# Changing a minibinder against an acyl-ACP thioesterase hotdog domain

Target sequence: MVCWKFIPVNFALMAHQFEHTITVLPEHLDNQNHVNNVIYLQFMQDIAIEHWNSVVPAAMEAEIVWVVKRHEVDYHAPALLGDELLVKTYTGALSTVAWDRHCEIIRLRDRKKIISSKSAWVCLDRKTGRPRRIDDAIKAVFD

Starting binder sequence: EPLLTYEMIYLGDPPPDPDRPRVLLKIRDPDGDYEFLVPSLAEALRIVREFERRARRRRRRRRR

This is the structural model for those sequences.
């Protein structure tokens, strides 16, 4: 009575992943020679925007903009000068008003997990600055 | 096991007010759950850094 079926649900959520690498530079460090917490937020937000821009149609880009409402962050270990970091991201749960996005930051040398996170992004009308619904066209961008 | 888990919520209707951003910061570690209402992201991150430093002391790494 082994249930094989409880595993496959996550496959669809991982179908469209985006990643890049970052080298830790001196300007990323705080006074303890660890990457500053604000820099991790910048890394997470930068890759999210890069991911969106890699697939968004030009007409849609002109109409909407994304802003972060919430970050949930698990901090596992510090990153240090010269570390090569793999930053990975993919979208998660979707509602009419917010789209979750997952991010992982992993040091390549030893595959140490540095950050894992889930953020909530809200869609705004670029012209008015007001929140708008995440309609079917928007939902389909990462299909 | 993470050293520290935290959540930052930008309060108010999006987009956040750049002149008066308010952040609800929630931190969870082995000693308990903490909440802070702070006037800025900079203040929220300062608090996170303090908890991170304390968490690293608690785990105490071996000297080499």
């Amino acid at each position: 009575m082994v249930c094989w079926k409880f595993i496959p649900v996550n496959f669809a959520l991982m179908a469209h992943q985006f990643e890049h690498t970052i080298t830790v530079l001196p300007e990323h460090l705080d006074n303890q020679n660890h990457v500053n917490n604000v820099i991790y937020l910048q890394f997470m937000q930068d890759i999210a925007i890069e991911h969106w821009n890699s697939v968004v149609p030009a007409a849609m880009e002109a109409e909407i903009v994304w802003v972060v409402k919430r970050h949930e962050v698990d901090y596992h270990a510090p990153a240090l000068l010269g570390d090569e970091l793999l930053v990975k991201t993919y979208t998660g749960a979707l509602s009419t008003v917010a789209w979750d996005r997952h991010c992982e930051i992993i040091r390549l040398r030893d595959r140490k997990k540095i950050i894992s996170s889930k953020s909530a992004w809200v869609c705004l009308d670029r012209k008015t600055g007001r929140p708008r619904r995440i309609d079917d066209a928007i939902k389909a961008v990462f299909d | 096991e993470p050293l520290l888990t935290y959540e930052m919520i930008y309060l108010g209707d999006p987009p956040p007010d750049p002149d008066r951003p308010r952040v609800l910061l929630k931190i969870r570690d082995p000693d308990g759950d903490y909440e802070f209402l702070v006037p800025s992201l900079a203040e929220a991150l300062r608090i996170v850094r303090e908890f991170e430093r304390r968490a690293r002391r608690r785990r105490r790494r071996r000297r080499r």

The target is an acyl-ACP thioesterase N-terminal hotdog domain-containing protein from Bacteroidota, and the binder has 64 residues. No experiments stand behind these structures or binding outcomes; all are computed.

The site centres on a target strand, V67 to Y75, which pairs with the binder's first strand through backbone hydrogen bonds. The binder loop that follows rests on target V122 and L124. The binder's helix meets target helix residues N37, V38 and L41, and a nearby loop bearing D30, Q32, H34 and N36.

Each mutant is made from, and compared with, the working design, meaning the best so far.

## Y6H+L45V

Binder Y6 pairs its backbone with target V73 and rests against it, while binder L45 touches target N37, V38 and L41. The predicted binding call for Y6H+L45V is a large loss. No reliable bound arrangement emerges. Both changes shrink a side chain and may weaken hydrophobic packing, but their effects cannot be separated.

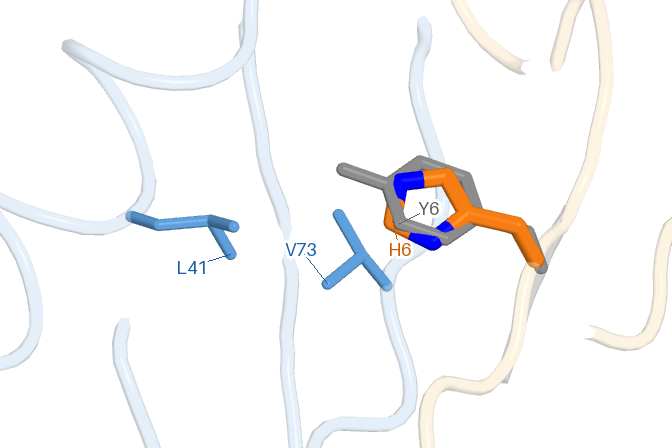
Y6H near target L41 and V73, with the old side chain gray, the new one orange and target residues blue. Only one of the repeated predictions is pictured each time, with dashes for its possible hydrogen bonds; a bond that most other predictions lack is treated as absent in the text.

## Y6G+I9D

Along the binder strand, Y6 touches target V73 and I9 lies against target R70. Once Y6G+I9D is introduced, the modelled interaction weakens sharply. The binder's placement becomes uncertain. Aspartate might attract arginine, but both new residues are poor strand formers, which could undermine the pairing.

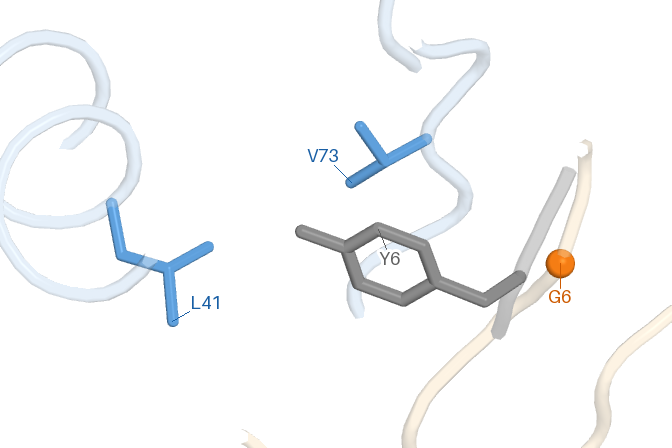
Y6G laid onto the working design's pose, with target L41 and V73.

## P14N

P14, in the binder loop, sits on target V122 and L124. Engineered into the working design, P14N is predicted to loosen binding greatly. No dependable complex is found. Polar asparagine probably suits this greasy patch poorly, and it lacks the ring with which proline stiffens a loop.

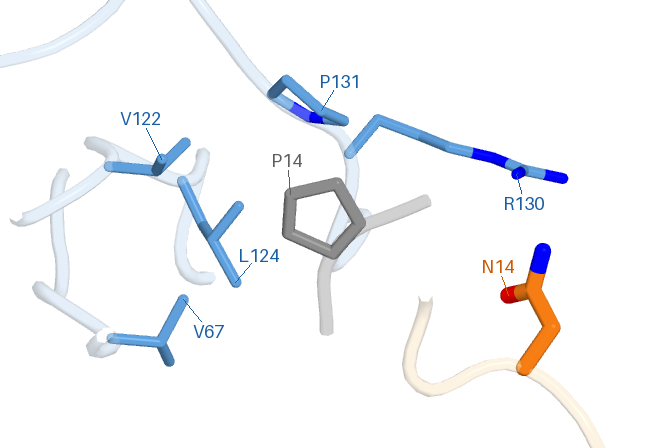
P14N overlaid on the working design's pose, near target V67, V122, L124 and P131.

## A55V

A55, in the binder helix, has no consistent contact with the target. Variant A55V shows essentially no change in predicted affinity and is not kept. Valine finds no steady partner either, which may explain the tolerance. Binder P14 loses its contact with target V122 at no evident cost.

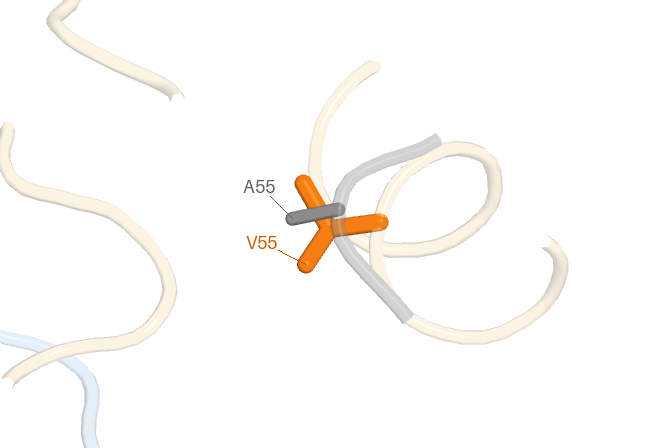
A55V, with no target residue close enough to draw.

## P2E

Binder P2, just before the first strand, leans on target D74 and H76. After P2E, the computed affinity is far lower. The binder has no well-defined position. A likely reason is that glutamate brings negative charge near target D74 while giving up proline's compact packing.

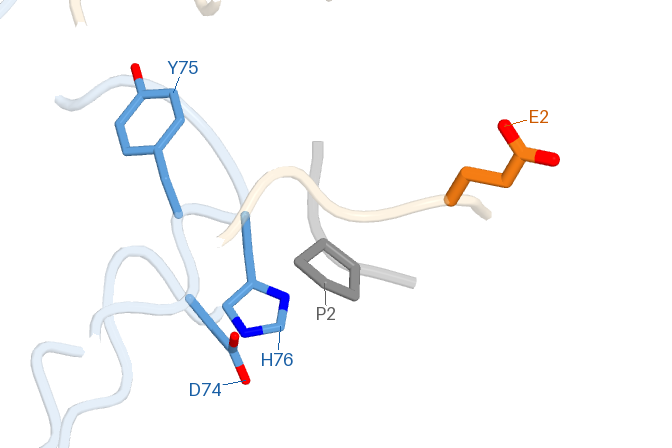
P2E placed on the working design's pose, beside target D74, Y75 and H76.

## E7N

Binder strand residue E7 lies against target R70 and the like-charged E72. Binding-wise, the E7N variant is predicted to be severely impaired. There is no trustworthy complex to inspect. Any relief from repulsion seems outweighed, perhaps because short, neutral asparagine offers target R70 less and favors strands only weakly.

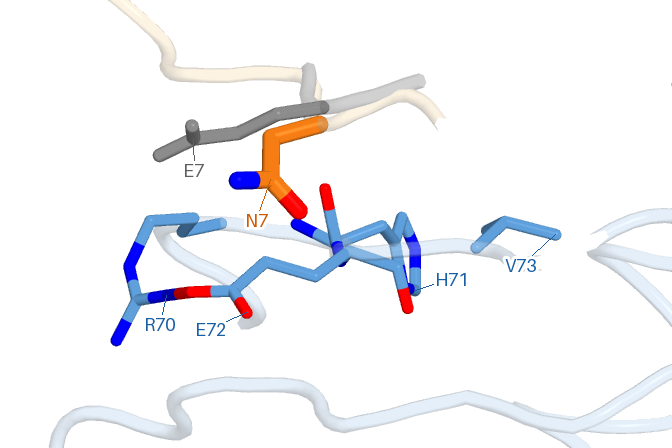
E7N laid onto the working design's pose, opposite target R70 and E72.

## L45K+E52M

In the binder helix, L45 covers target N37, V38 and L41, while E52 hydrogen-bonds to target N37 and Y75 and touches that tyrosine. The computed call for L45K+E52M is a large loss of binding. The docking is unresolved. Burying lysine's charge against hydrophobic residues is a plausible cost, though methionine may also contribute.

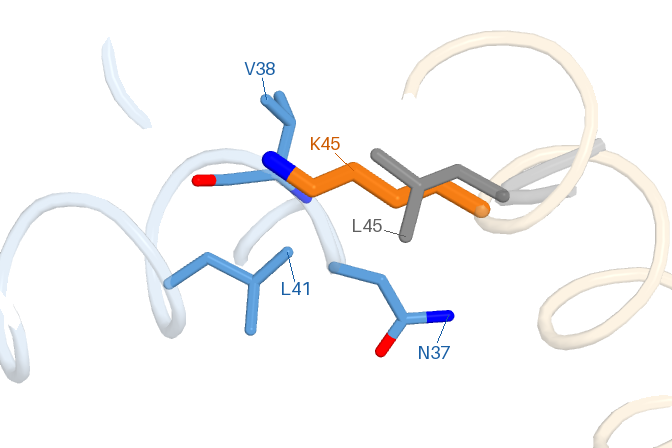
L45K overlaid on the working design's pose, with target N37, V38 and L41.

## Y6L+M8R

Binder Y6 pairs with and touches target V73, and binder M8 pairs its backbone with target H71. Once Y6L+M8R is introduced, the predicted interaction becomes much weaker. New contacts cannot be assigned reliably. Losing the aromatic ring may hurt, as may adding positive charge near target K69 and R70.

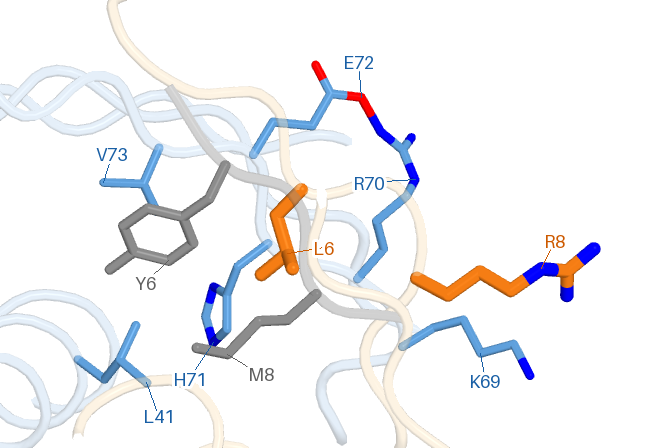
Y6L+M8R placed on the working design's pose, with target L41 and K69 through V73.

## T5E

T5, on the binder strand, hydrogen-bonds to target D74. Built into the working design, T5E greatly loosens modelled binding. No convincing bound structure results. Threonine's hydroxyl can donate a hydrogen bond to aspartate, whereas charged glutamate cannot and probably repels it.

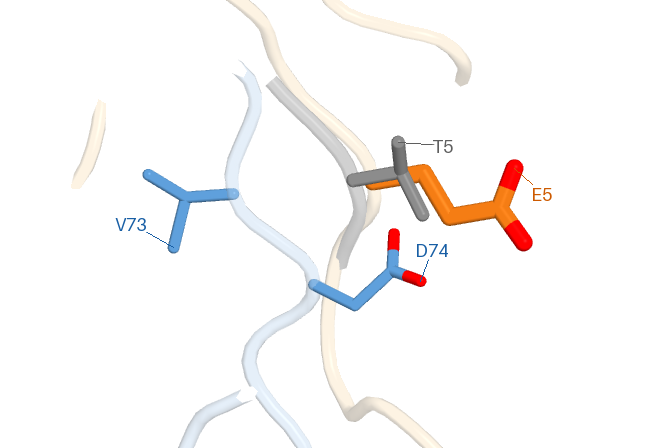
T5E laid onto the working design's pose, beside target V73 and D74.

## P2I+Y10S

Binder P2 touches target D74 and H76. At the strand's other end, binder Y10 lies on target V68 and K69 and makes backbone hydrogen bonds with the latter. Variant P2I+Y10S shows a large loss in expected affinity. Its position on the target is uncertain. Serine probably cannot replace tyrosine's broad surface, but losing the proline could matter too.

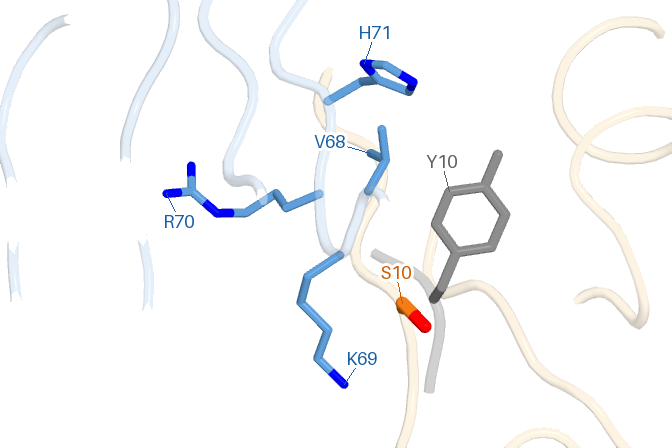
Y10S overlaid on the working design's pose, near target V68 and K69.

## G12P

The backbone of binder loop residue G12 hydrogen-bonds to target K69. After G12P, the predicted affinity is lower. Proline makes no lasting target contact, and binder P14 slips off target V122. The rigid ring may prevent a loop shape that glycine allows.

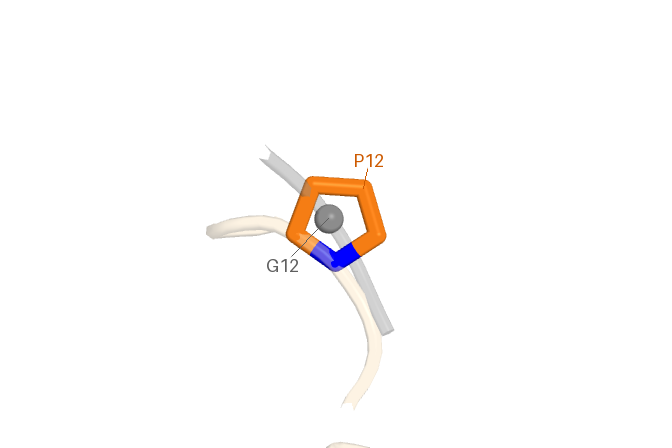
G12P, with no target residue near enough to show.

## M8Q+I9D

Binder M8 pairs with target H71, and binder I9 rests on target R70. In binding terms, the M8Q+I9D variant is computed to be heavily impaired. No clear binding mode appears. Backbone pairing depends on side chains that support a strand, and these more polar ones may not. Both mutants containing I9D fare badly, but neither isolates it.

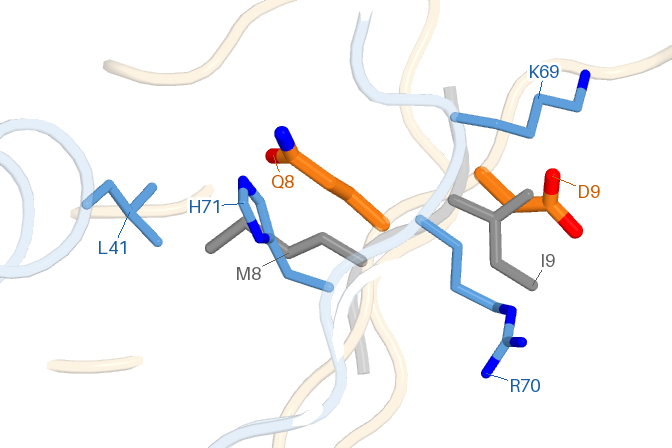
M8Q+I9D placed on the working design's pose, with target L41, K69, R70 and H71.

## Y10P

Binder Y10 supplies both packing against target V68 and K69 and backbone bonds to that lysine. The predicted call for Y10P is a large loss. The binder cannot be placed with confidence. Proline lacks both a backbone NH and an aromatic ring, so it likely disrupts pairing and packing together. The starting sequence remains the working design.

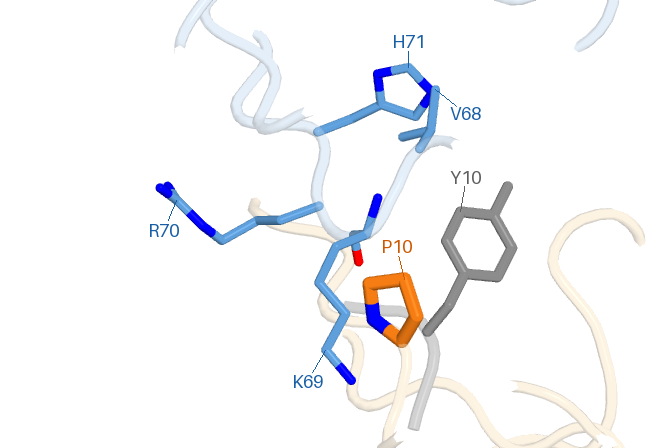
Y10P laid onto the working design's pose, along target V68 through H71.

## R49E

R49, on the binder helix, only grazes target D30, N36 and N37. Once R49E is introduced, the predicted interaction strengthens, and this mutant becomes the working design. Glutamate settles against target N37. Its shorter side chain may fit better beside that amide. Simple charge matching does not explain the gain, since target D30 is also negative.

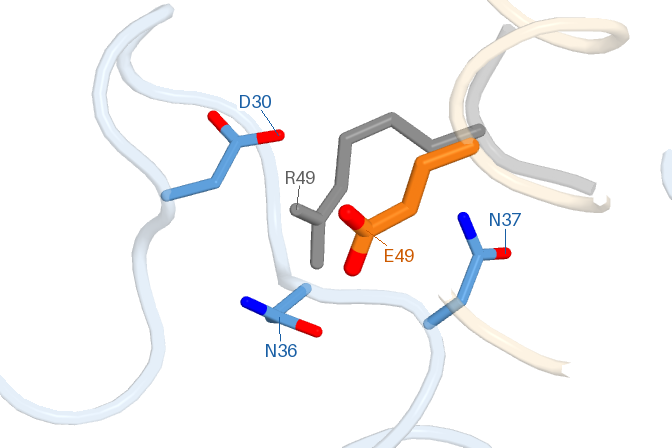
R49E with target D30, N36 and N37.

## L3M

Binder strand residue L3 pairs its backbone with target Y75 and touches target Y75 and H76. Engineered into the working design, L3M roughly preserves predicted binding and is not carried forward. Methionine keeps the same contacts, suggesting that either hydrophobic side chain serves. A salt bridge that the working design now has, between binder E7 and target R70, drops out without apparent penalty.

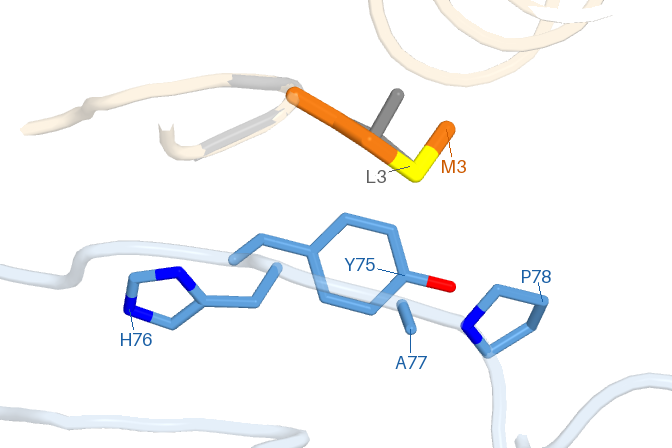
L3M beside target Y75, H76, A77 and P78.

## L3M+E7R

Binder L3 lies on target Y75 and H76, while binder E7 forms its salt bridge with target R70, close to target E72. Variant L3M+E7R shows a loss in computed affinity and is set aside. Methionine retains leucine's contacts, and binder L4 now touches target Y75. Arginine forms a salt bridge with target E72 but sits near the positive R70. Since L3M alone is neutral, E7R is the likely cause: complementing target R70 seems preferable to complementing E72.

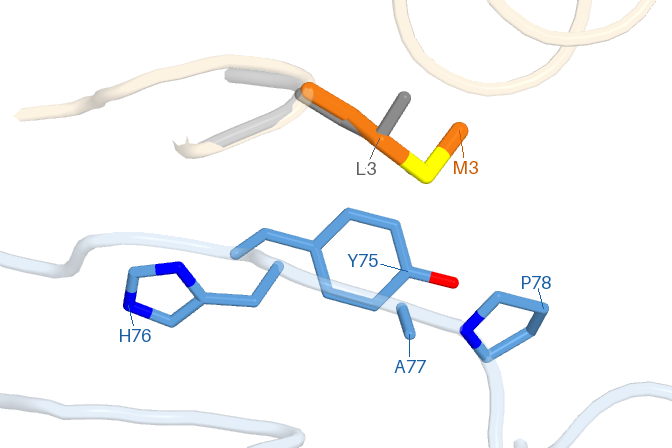
The L3M change of L3M+E7R, with target Y75 through P78.

## R53E

Binder helix residue R53 rests against target Q32. After R53E, the expected affinity is about the same, and the change is not kept. Glutamate only brushes target Q32. Target Y75 exchanges its hydrogen bond with binder E52 for one with binder R56 and gains contact with binder L4, while binder R59 approaches the like-charged target K112. These shifts may offset one another.

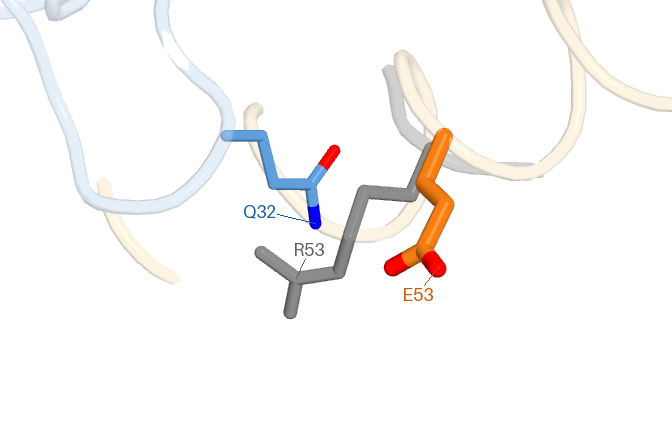
R53E near target Q32.

## T5S+E52A

Binder T5 hydrogen-bonds to target D74. Binder E52 hydrogen-bonds to target N37 and Y75 and leans on the latter. Binding-wise, the T5S+E52A variant is predicted to be improved, and both changes are kept.

Serine preserves the bond to target D74. Alanine gives up glutamate's hydrogen bonds but still touches target Y75, as binder L4 now does. Binder E49 gains contact with target N36 and a hydrogen bond to the backbone of target N37. Removing a negative charge one helical turn away may let E49 settle, although neither change is tested alone.

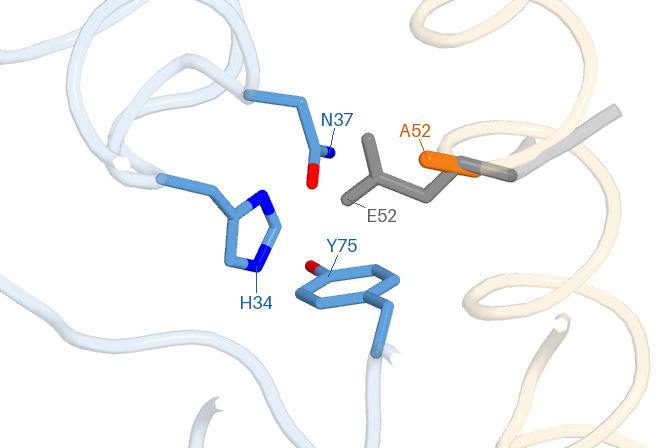
E52A with target H34, N37 and Y75.

## The resulting design

The best design carries T5S+R49E+E52A. It is predicted to bind far better than the start, with a confidently modelled interface.

Final sequence: EPLLSYEMIYLGDPPPDPDRPRVLLKIRDPDGDYEFLVPSLAEALRIVEEFARRARRRRRRRRR

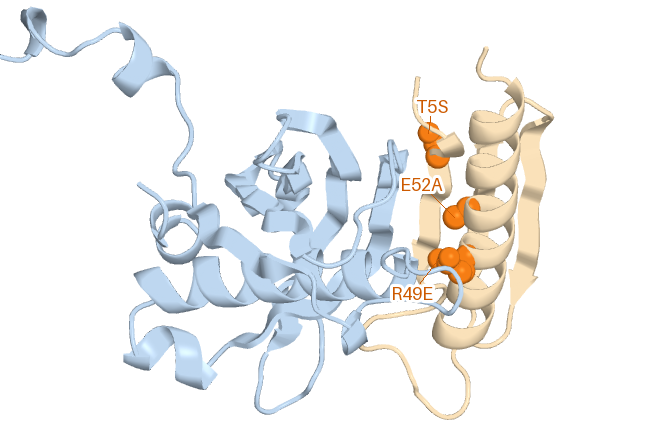
The whole final complex, with the target pale blue, the binder pale orange and the side chains changed by T5S+R49E+E52A as orange spheres.

## What this target wants from a binder

The predictions favor an intact binder strand from position 3 to 10, paired with target K69 to Y75. Position 3 accepts leucine or methionine, position 5 suits a small hydroxyl side chain facing target D74, and position 7 does best with glutamate beside target R70. Bulky, largely hydrophobic binder Y6, M8, I9 and Y10 appear worth keeping, though most of that evidence comes from paired changes. In the flanking binder loops, P2, G12 and P14 are favored over the replacements tried.

On the binder helix, the predictions favor glutamate at 49 against target N37. The best design also has hydrophobic L45 on target V38 and L41, small A52 on target Y75, and R56 forming a salt bridge with target D30 and hydrogen bonds with target H34 and Y75. Binder positions 53 and 55 tolerate the changes tried.

The predictions disfavor acidic residues at binder positions 2 and 5, near target D74, asparagine or arginine at 7, proline at 10 or 12, and polar asparagine at 14, over the target's hydrophobic V122 and L124.